# Substitutions in an antibody Fv against ribosomal protein bS20

The target is small ribosomal subunit protein bS20 from Desulforamulus reducens.

Target sequence: MPNIKSAIKRVEITKARTIRNASIKSAVKTAIRRYEEALAKADKEVAETALRNAMVAVDKAVTKGVLHKNAAARKKSRLTKRFNKIAG

Starting Fv, with heavy chain (HC) and light chain (LC) each numbered sequentially: VH: QITLKESGPTLVKPTQTLTLTCSFSGFSLTTSRIGVGWIRQPPGKALEWLALIEEDDTTYHTTSLKTRLTISKDTSKNQVVLTMTNMDPVDTATYYCARTIEIKGDGTDAADIWGQGTTVTVSS VL: ELVLTQPPSVSAAPGQKVTISCSGSSSYNGFYGISWYQQLPGTAPKLLIYDDDQRPSGIPDRFSGSKSGTSATLGITGLQTGDEADYYCGTWDEKTLAYVFGGGTELTVL

The predicted pose of the binder on its target:
């Protein structure tokens, strides 16, 4: 039998990463939704804060391997572009 | 009520350029998170996504056809135009335009309203 | 390049439940949600499910979606002969910046 203690530890690590990854994905979805809601209301101050929060969530998703870095760069650029249209 | 309708030639000869127009109503391509995309379906085959243009002029194209496809819009006319160069008999398909929505801040999450499609035959 | 794999066909009797799977290739990380489309014979596709499990207005709740890891499932309960159609899954491929459809599943109601 292979190292049973090592196999048990890998299952626990994989389960924890799955839960963490789902939480990270949810945080990005929530942050973007809040940002888009603020844009729809034309509330520039709330939208600016929500944009910064979305940027942080996207960057964390990249650091944790949940989102590819090139996709994150495009997502951040597009979010900023939309904000700049409202802000003038 | 949201509608989209495809128009253009139904018969094209090999090597010619196909131009298709999507005319839509019930929404404007000035609304955030809204785009218009093109999808085709060869007879008896699966759906194949082609291209997308969004309200902010961002465009996307399927990798395999990127050099043959151009997508543009005329917001004042509520139209989106797809151009596909160097047509070949294998490009024979029904071509659909569809409204797209995005949730994640780029690209598209779904095509929520489709046109009826237009059939294009490429034959000599 | 992302590939979405669906069974070519499924079948079930009226009143039964059927599931249709959609498996993402190794490059699918699950960040972008899976959408499901119904294409009745001779018609344009119609959106049934988006973002894994959300139903647009007008879609009955006997259609449901779920996703576990990189695999998504469309469930249809109370199967009707009018449900005979081709069903496609789709999602955004962030590497190629393109939308991808699965190969489609033909549902037969026996």
């Amino acid at each position: 039998m292979p190292n049973i203690k090592s196999a048990i530890k890998r299952v626990e690590i994989t389960k924890a990463r799955t839960i963490r990854n789902a939480s990270i994905k949810s945080a990005v979805k929530t942050a973007i939704r809040r940002y888009e809601e603020a844009l729809a209301k034309a509330d520039k101050e709330v939208a600016e804060t929500a944009l910064r929060n979305a940027m942080v969530a996207v960057d964390k998703a990249v650091t944790k391997g949940v989102l590819h870095k090139n996709a994150a760069a495009r997502k951040k650029s597009r979010l900023t572009k939309r904000f700049n249209k409202i802000a003038g | 009520q949201i509608t989209l309708k495809e128009s253009g030639p139904t018969l094209v000869k090999p090597t010619q350029t196909l131009t298709l127009t999507c005319s839509f109503s019930g929404f404007s391509l000035t609304t955030s998170r809204i785009g218009v995309g093109w999808i085709r379906q060869p007879p008896g085959k699966a759906l194949e996504w082609l291209a997308l243009i969004e309200e902010d002029d961002t465009t996307y194209h399927t990798t395999s056809l990127k050099t043959r496809l151009t997508i543009s819009k005329d917001t004042s006319k509520n139209q989106v135009v797809l151009t596909m160069t160097n047509m070949d008999p294998v490009d024979t398909a029904t071509y659909y335009c569809a409204r797209t929505i995005e949730i994640k801040g780029d690209g598209t999450d779904a095509a929520d309203i489709w046109g009826q499609g237009t059939t294009v035959t490429v034959s000599s | 390049e992302l590939v979405l794999t669906q069974p070519p066909s499924v079948s079930a009797a009226p009143g039964q439940k059927v599931t249709i799977s959609c498996s993402g290739s190794s490059s699918y990380n699950g960040f972008y949600g899976i959408s499901w489309y119904q294409q009745l014979p001779g018609t344009a596709p119609k959106l049934l499910i988006y973002d894994d499990d959300q139903r647009p207005s007008g879609i009955p709740d006997r259609f449901s979606g779920s996703k576990s890891g990189t695999s998504a499932t469309l469930g249809i309960t109370g199967l009707q002969t009018g449900d005979e159609a081709d069903y496609y899954c789709g999602t955004w491929d962030e590497k190629t910046l393109a939308y991808v459809f699965g190969g489609g599943t033909e549902l037969t109601v026996l």

All structures here are computed models of the Fv with its target, and all binding outcomes are predicted from them rather than measured.

## Design 1: LC S27G

With LC S27G, in CDR-L1, predicted binding is unchanged. Neither serine nor glycine keeps in contact with the target, which probably explains the tolerance. Some contacts rearrange elsewhere: HC Tyr60 gains a hydrogen bond to target Arg74, for example, while HC Asp56 loses its salt bridge to target Arg78. The starting Fv remains the parent, the best design so far and the basis for the next.

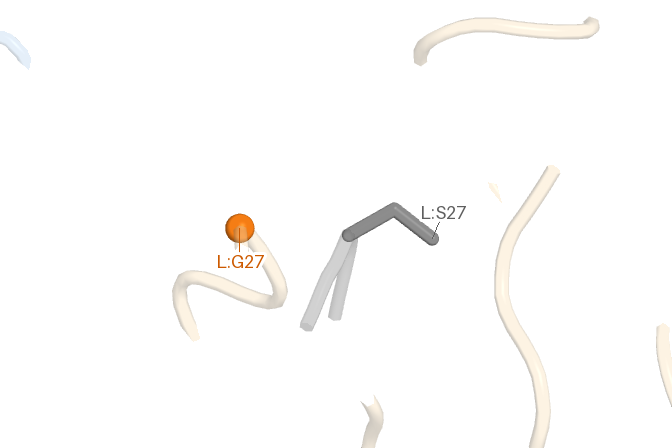
LC S27G, with the old side chain in gray and the new in orange; target residues, blue in the close-ups, are too distant to appear here. Only one of the repeated predictions is pictured each time, with dashes for its possible hydrogen bonds; the description keeps to bonds found in a majority of the models.

## Design 2: HC E102Q

The predicted effect of HC E102Q, in CDR-H3, is negative. In the parent, HC Glu102 forms salt bridges with Arg78 and Arg82, one turn apart on a target helix. With glutamine, the complex cannot be modeled reliably. The amide is close to the carboxylate in size but neutral, so the negative charge is probably what matters beside these two arginines. Glutamate is kept.

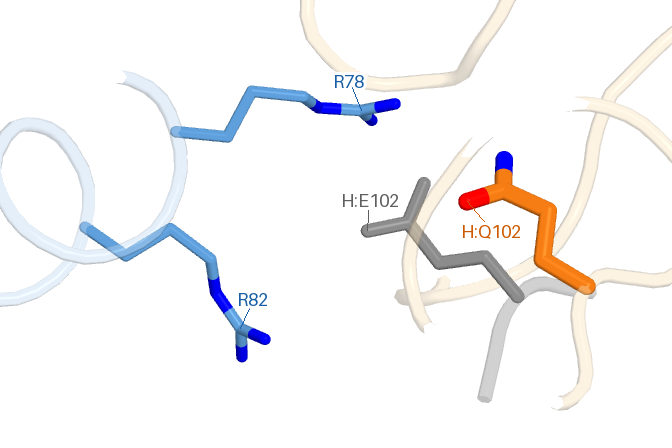
HC E102Q beside target Arg78 and Arg82.

## Design 3: LC F31P

LC F31P, in CDR-L1, is expected to reduce affinity. The ring of LC Phe31 rests against target Val28, Leu67 and Lys75, a partly hydrophobic patch in a highly charged site. The proline design has no dependable binding geometry from which to read contacts. Proline offers much less nonpolar surface and restricts the loop backbone, and either change could account for the loss. The substitution is dropped.

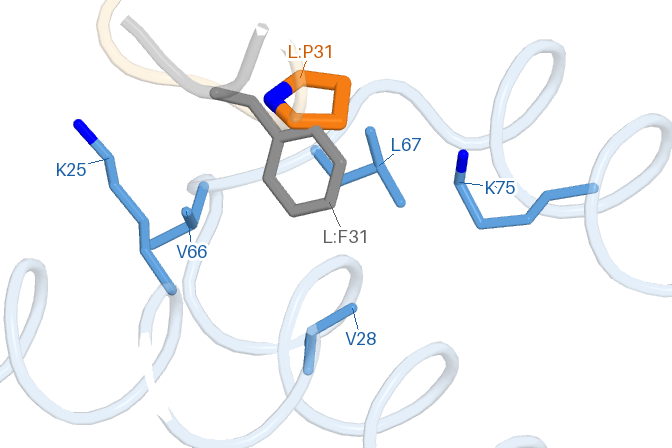
LC F31P overlaid on the parent's pose, with target Lys25, Val28, Val66, Leu67 and Lys75.

## Design 4: HC D106K

Predicted binding is weaker with HC D106K, in CDR-H3. HC Asp106 lies against target Lys75 and forms a salt bridge with it, whereas lysine leaves the placement of the Fv uncertain. A likely cause is that a long, positively charged side chain now faces a target lysine in an already basic region. The parent retains aspartate.

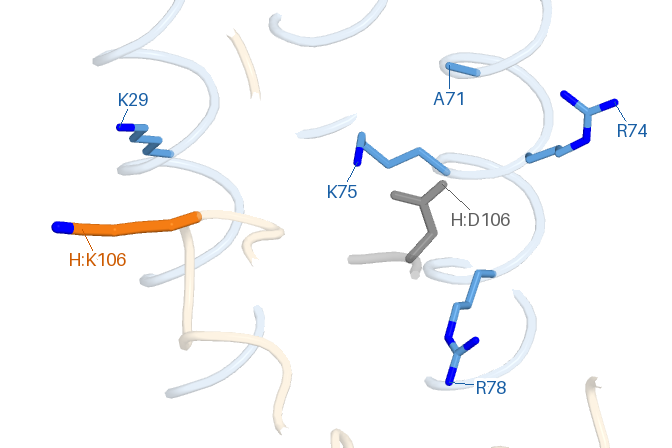
HC D106K superimposed on the parent's pose, among target Lys29, Ala71, Arg74, Lys75 and Arg78.

## Design 5: LC Y32G

Predicted binding is improved by LC Y32G, in CDR-L1. LC Tyr32 hydrogen-bonds to target Lys75, while glycine makes no lasting contact, and the Fv shifts on the target. In the new pose, HC Glu54 gains a salt bridge to target Arg74, HC Arg33 meets target Arg82, and HC Asp56 trades target Arg78 for Lys81 as its partner. Target Lys75 also loses its packing with HC Asp106 and a backbone hydrogen bond with HC Lys104.

Since glycine adds no contact itself, the benefit seems indirect. Removing the ring, or making the loop more flexible, may let the Fv settle more favorably. This design becomes the parent.

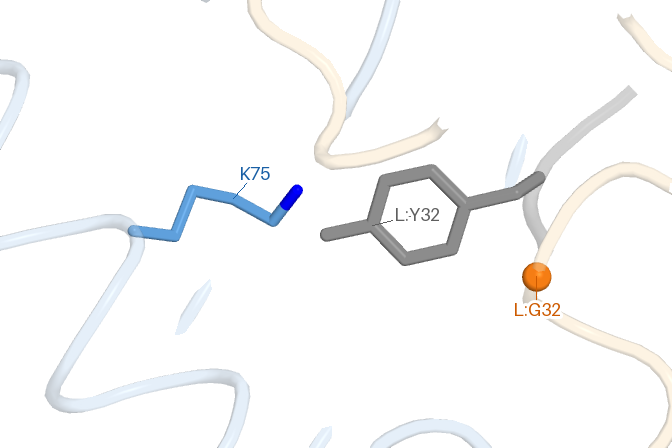
LC Y32G and target Lys75.

## Design 6: HC T108Y

HC T108Y, in CDR-H3, leaves predicted binding about the same. Threonine has no consistent partner on the target, and tyrosine reaches far enough to lie against target Lys75. Meanwhile, HC Asp106 loses its packing with target Lys29. An aromatic ring can sit well along the methylene groups of a lysine, but here one contact may simply be exchanged for another. The substitution is not carried forward.

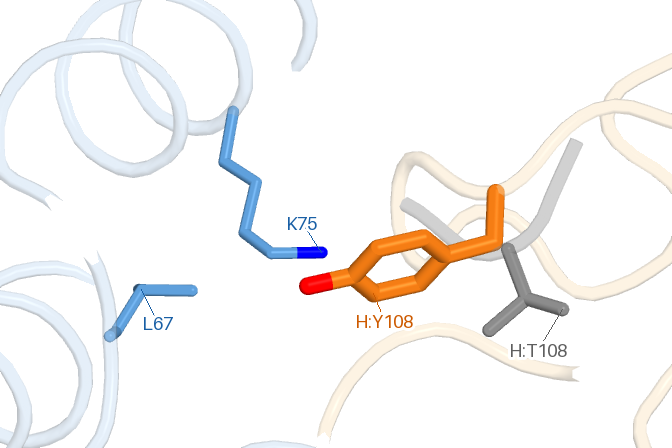
HC T108Y near target Leu67 and Lys75.

## Design 7: HC D109W

The predicted effect of HC D109W, in CDR-H3, is strongly negative. In the current parent, HC Asp109 forms salt bridges with both Arg74 and Arg78 of the target. With tryptophan, no trustworthy arrangement of the complex emerges. The substitution removes a negative charge and adds a bulky indole in one step, so lost attraction and crowding are both plausible causes. Aspartate stays.

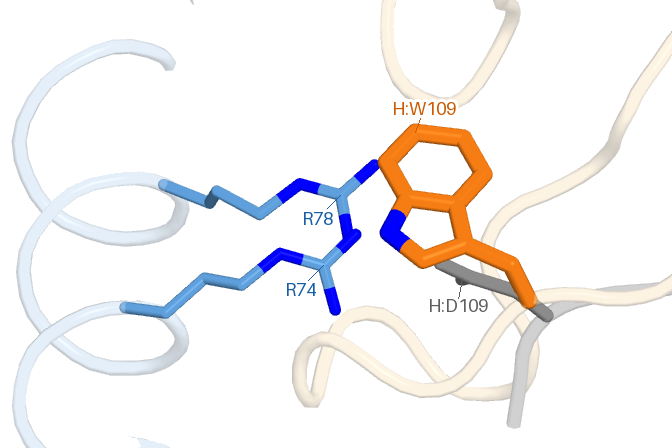
HC D109W placed on the parent's pose, with target Arg74 and Arg78.

## Design 8: HC G35H

HC G35H, in CDR-H1, is expected to enhance affinity. Glycine has no persistent target contact, and histidine only grazes target Arg78 and Arg82. Elsewhere, HC Glu54 switches its salt bridge from target Arg74 to Lys81, HC Gly105 gains a backbone hydrogen bond to target Glu36, and LC Phe31 gains packing against target Lys75. The hydrogen bond from HC Tyr60 to target Arg74 is lost, as is the packing of HC Asp106 against target Lys29.

The histidine's own contacts hardly explain the gain. It may fill space near the arginines and adjust the neighboring loops. The design becomes the parent, now carrying HC G35H and LC Y32G.

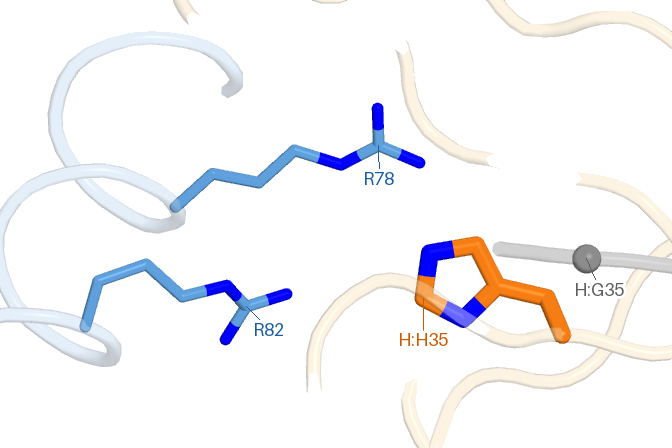
HC G35H with target Arg78 and Arg82.

## Design 9: LC W92E

Predicted binding is stronger with LC W92E, in CDR-L3. Tryptophan lies against target Arg74, and glutamate replaces that contact with a salt bridge. Arg74 lost its bridge to HC Glu54 in the preceding design, so a carboxylate may now suit it better than an aromatic face does.

HC Asp106 also adjusts, gaining packing against target Lys29 and Lys75 as its backbone hydrogen bond moves from Lys75 to Lys29. That rearrangement may contribute too. LC W92E joins the two earlier substitutions in the new parent.

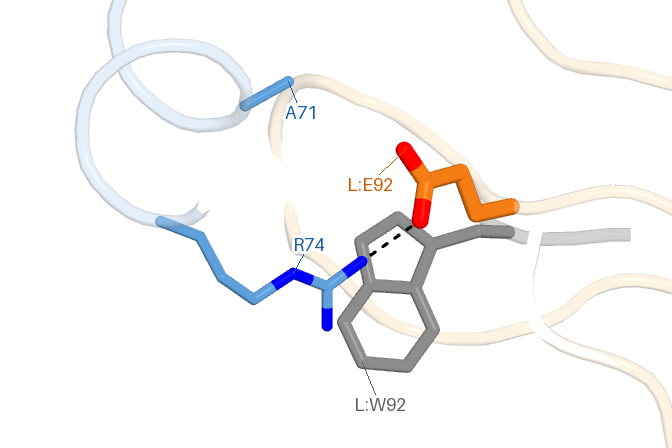
LC W92E next to target Ala71 and Arg74.

## Design 10: LC G30Y

The predicted effect of LC G30Y, in CDR-L1, is neutral. Glycine makes a backbone hydrogen bond to target Lys25, whereas tyrosine merely brushes that residue. Among other changes, LC Asn29 loses its hydrogen bond to the backbone of target Val66, and LC Leu97 gains a backbone hydrogen bond to target Arg74. The ring finds little surface to cover, and the gains and losses appear to balance. The parent keeps glycine.

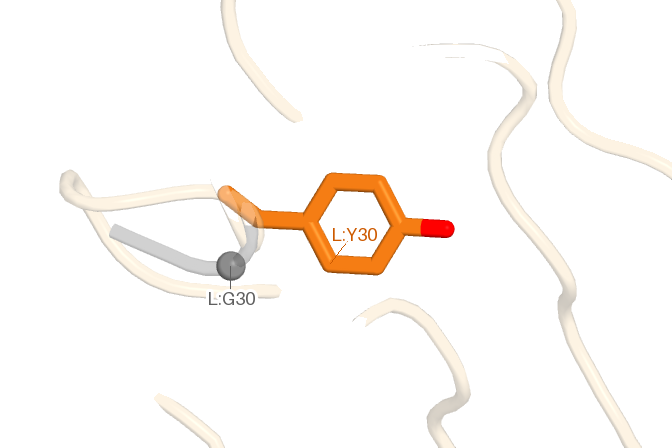
LC G30Y, with no target residue near enough to be drawn.

## Design 11: HC E102R

With HC E102R, in CDR-H3, predicted binding is reduced. Glutamate rests against target Arg78 and pairs with both Arg78 and Arg82. Arginine forfeits those salt bridges and brings a positive charge close to Arg78. Further along the loop, HC Gly105 loses its backbone hydrogen bond to target Glu36, and HC Asp106 loses both its packing and its salt bridge with target Lys75.

Together with HC E102Q, this suggests that the position needs a negative charge, since both neutralizing and reversing it are unfavorable. The substitution is discarded.

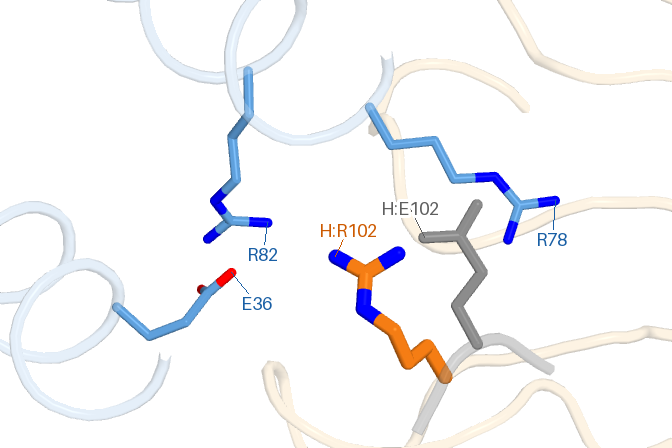
HC E102R among target Glu36, Arg78 and Arg82.

## Design 12: HC S32E

HC S32E, in CDR-H1, is not expected to change affinity appreciably. Serine makes only glancing contact with target Arg82 and Lys85. Glutamate lies against Arg82 but forms no salt bridge, and the rest of the interface holds steady. Placing an acid near basic residues is apparently not enough for a gain. The parent is unchanged.

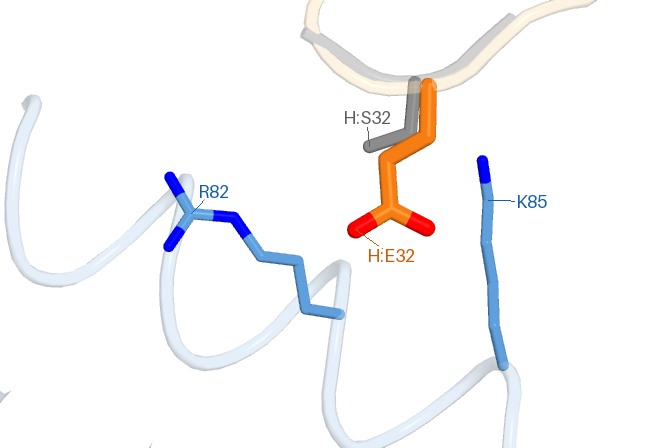
HC S32E alongside target Arg82 and Lys85.

## Design 13: HC Y60F

Predicted binding is unchanged by HC Y60F, in CDR-H2. Tyrosine and phenylalanine both rest against target Arg74. The tyrosine's hydrogen bond to that arginine disappeared with HC G35H, so the hydroxyl probably has little to do in this parent, and the ring alone preserves the contact. Tyrosine is retained.

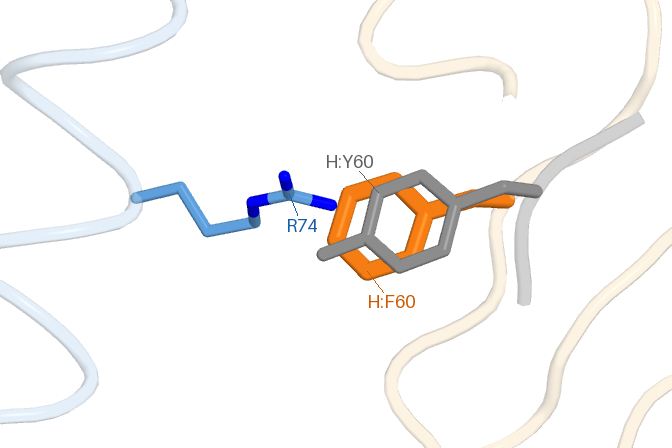
HC Y60F and target Arg74.

## Design 14: HC D106N

HC D106N, in CDR-H3, has a neutral predicted effect. Aspartate sits against target Lys29, Ile32 and Lys75, with a backbone hydrogen bond to Lys29 and a salt bridge to Lys75. Asparagine contacts target Val28, Lys29 and Ile32 and holds Lys75 through a hydrogen bond. In addition, HC Lys104 meets target Glu36, and LC Leu97 gains a backbone hydrogen bond to target Arg74.

A small polar group thus seems sufficient here. The penalty for HC D106K probably reflects lysine's positive charge or length more than the missing acid. The parent keeps aspartate.

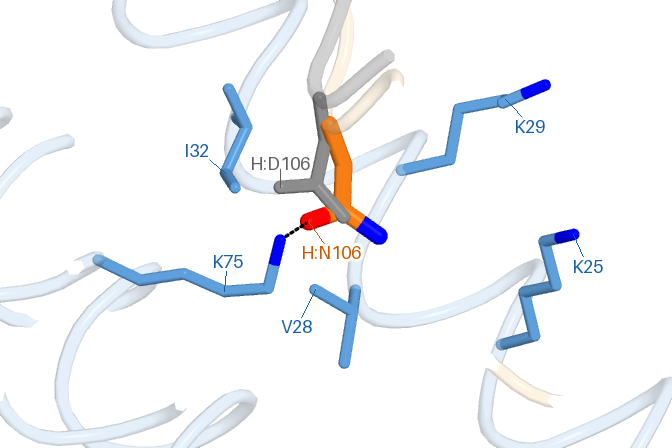
HC D106N with target Lys25, Val28, Lys29, Ile32 and Lys75.

## Design 15: LC K95Y

Predicted binding stays about level with LC K95Y, in CDR-L3. Both residues lean on target His68 and make a backbone hydrogen bond to target Asn70, interactions that apparently depend little on which of the two side chains is present. Elsewhere, LC Leu97 gains a backbone hydrogen bond to target Arg74, HC Asp106 loses one to target Lys29, and HC Arg33 loses its salt bridge to target Glu36. The substitution is not adopted.

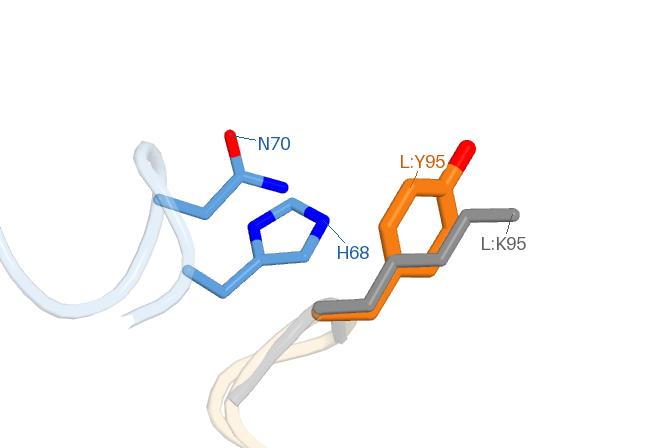
LC K95Y beside target His68 and Asn70.

## Design 16: LC L97W

Predicted binding is much weaker with LC L97W, in CDR-L3. Leucine fits against target Asn70, Ala71 and Arg74. Tryptophan still contacts Asn70 and Arg74 and adds a hydrogen bond to each, both involving backbone atoms, but it no longer packs against Ala71. HC Asp109 gains a salt bridge to target Arg74. However, HC Asp106 loses its backbone hydrogen bond to target Lys29 and its packing with Lys75, and LC Phe31 loses its backbone hydrogen bond to target Lys25.

The larger ring may disturb how the other loops sit, although the contacts alone do not explain so large a drop. Leucine is kept.

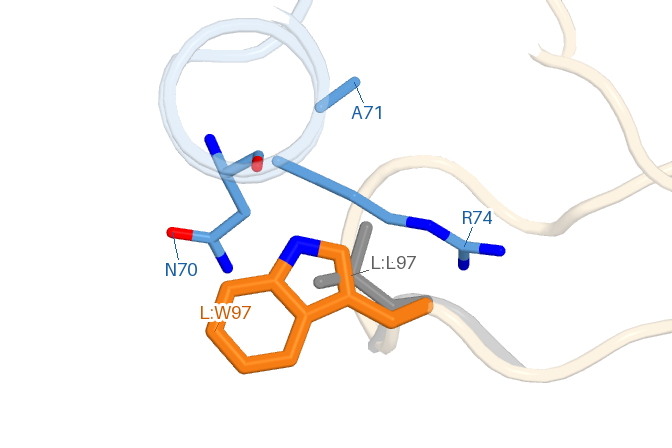
LC L97W with target Asn70, Ala71 and Arg74.

## Final design

The best design overall is Design 9, which combines HC G35H with LC Y32G/W92E. Its predicted binding is much stronger than that of the starting Fv, and its interface is modeled with confidence.

Final sequence: VH: QITLKESGPTLVKPTQTLTLTCSFSGFSLTTSRIHVGWIRQPPGKALEWLALIEEDDTTYHTTSLKTRLTISKDTSKNQVVLTMTNMDPVDTATYYCARTIEIKGDGTDAADIWGQGTTVTVSS VL: ELVLTQPPSVSAAPGQKVTISCSGSSSYNGFGGISWYQQLPGTAPKLLIYDDDQRPSGIPDRFSGSKSGTSATLGITGLQTGDEADYYCGTEDEKTLAYVFGGGTELTVL

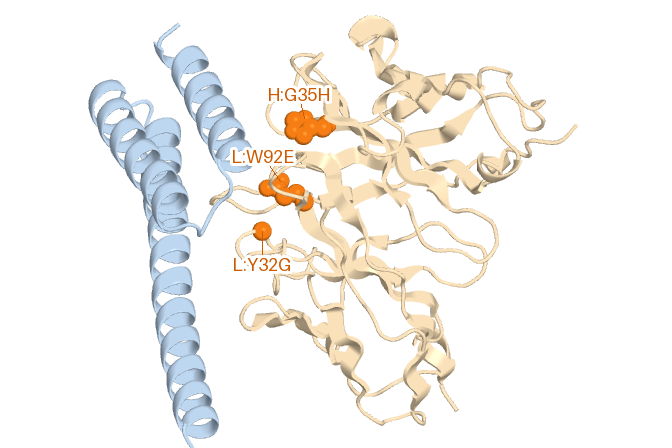
The whole final complex, with the target in pale blue, the Fv in pale orange and the side chains that differ from the start as orange spheres.

## What the predictions favor against bS20

The predictions favor acidic side chains that pair directly with the target's basic helix. In the final model, LC Glu92 pairs with target Arg74, HC Glu54 and HC Asp109 with Arg78, HC Asp56 with Lys81, and HC Glu102 with Arg78 and Arg82. The case for an acid is clearest at HC 102 and LC 92, while the result at HC 109 mixes charge with size. At HC 106, facing target Lys75, either aspartate or asparagine serves. LC Asp51 and LC Asp52 add salt bridges to target Lys29 and Lys25, respectively, though neither is tested by substitution.

Nonpolar contacts complete the modeled interface. LC Phe31 covers the patch around target Val28, Val66 and Leu67, and the medium-sized LC Leu97 fits against target Asn70, Ala71 and Arg74. Glycine at LC 32 and histidine at HC 35 are also favored, probably for how they let the surrounding loops sit.

The predictions argue against removing the charge at HC 102, placing a positive charge at HC 102 or HC 106, putting proline at LC 31, and introducing tryptophan at HC 109 or LC 97. Tyrosine at HC 108, LC 30 or LC 95 brings no expected gain in affinity, and neither does an unpaired glutamate at HC 32.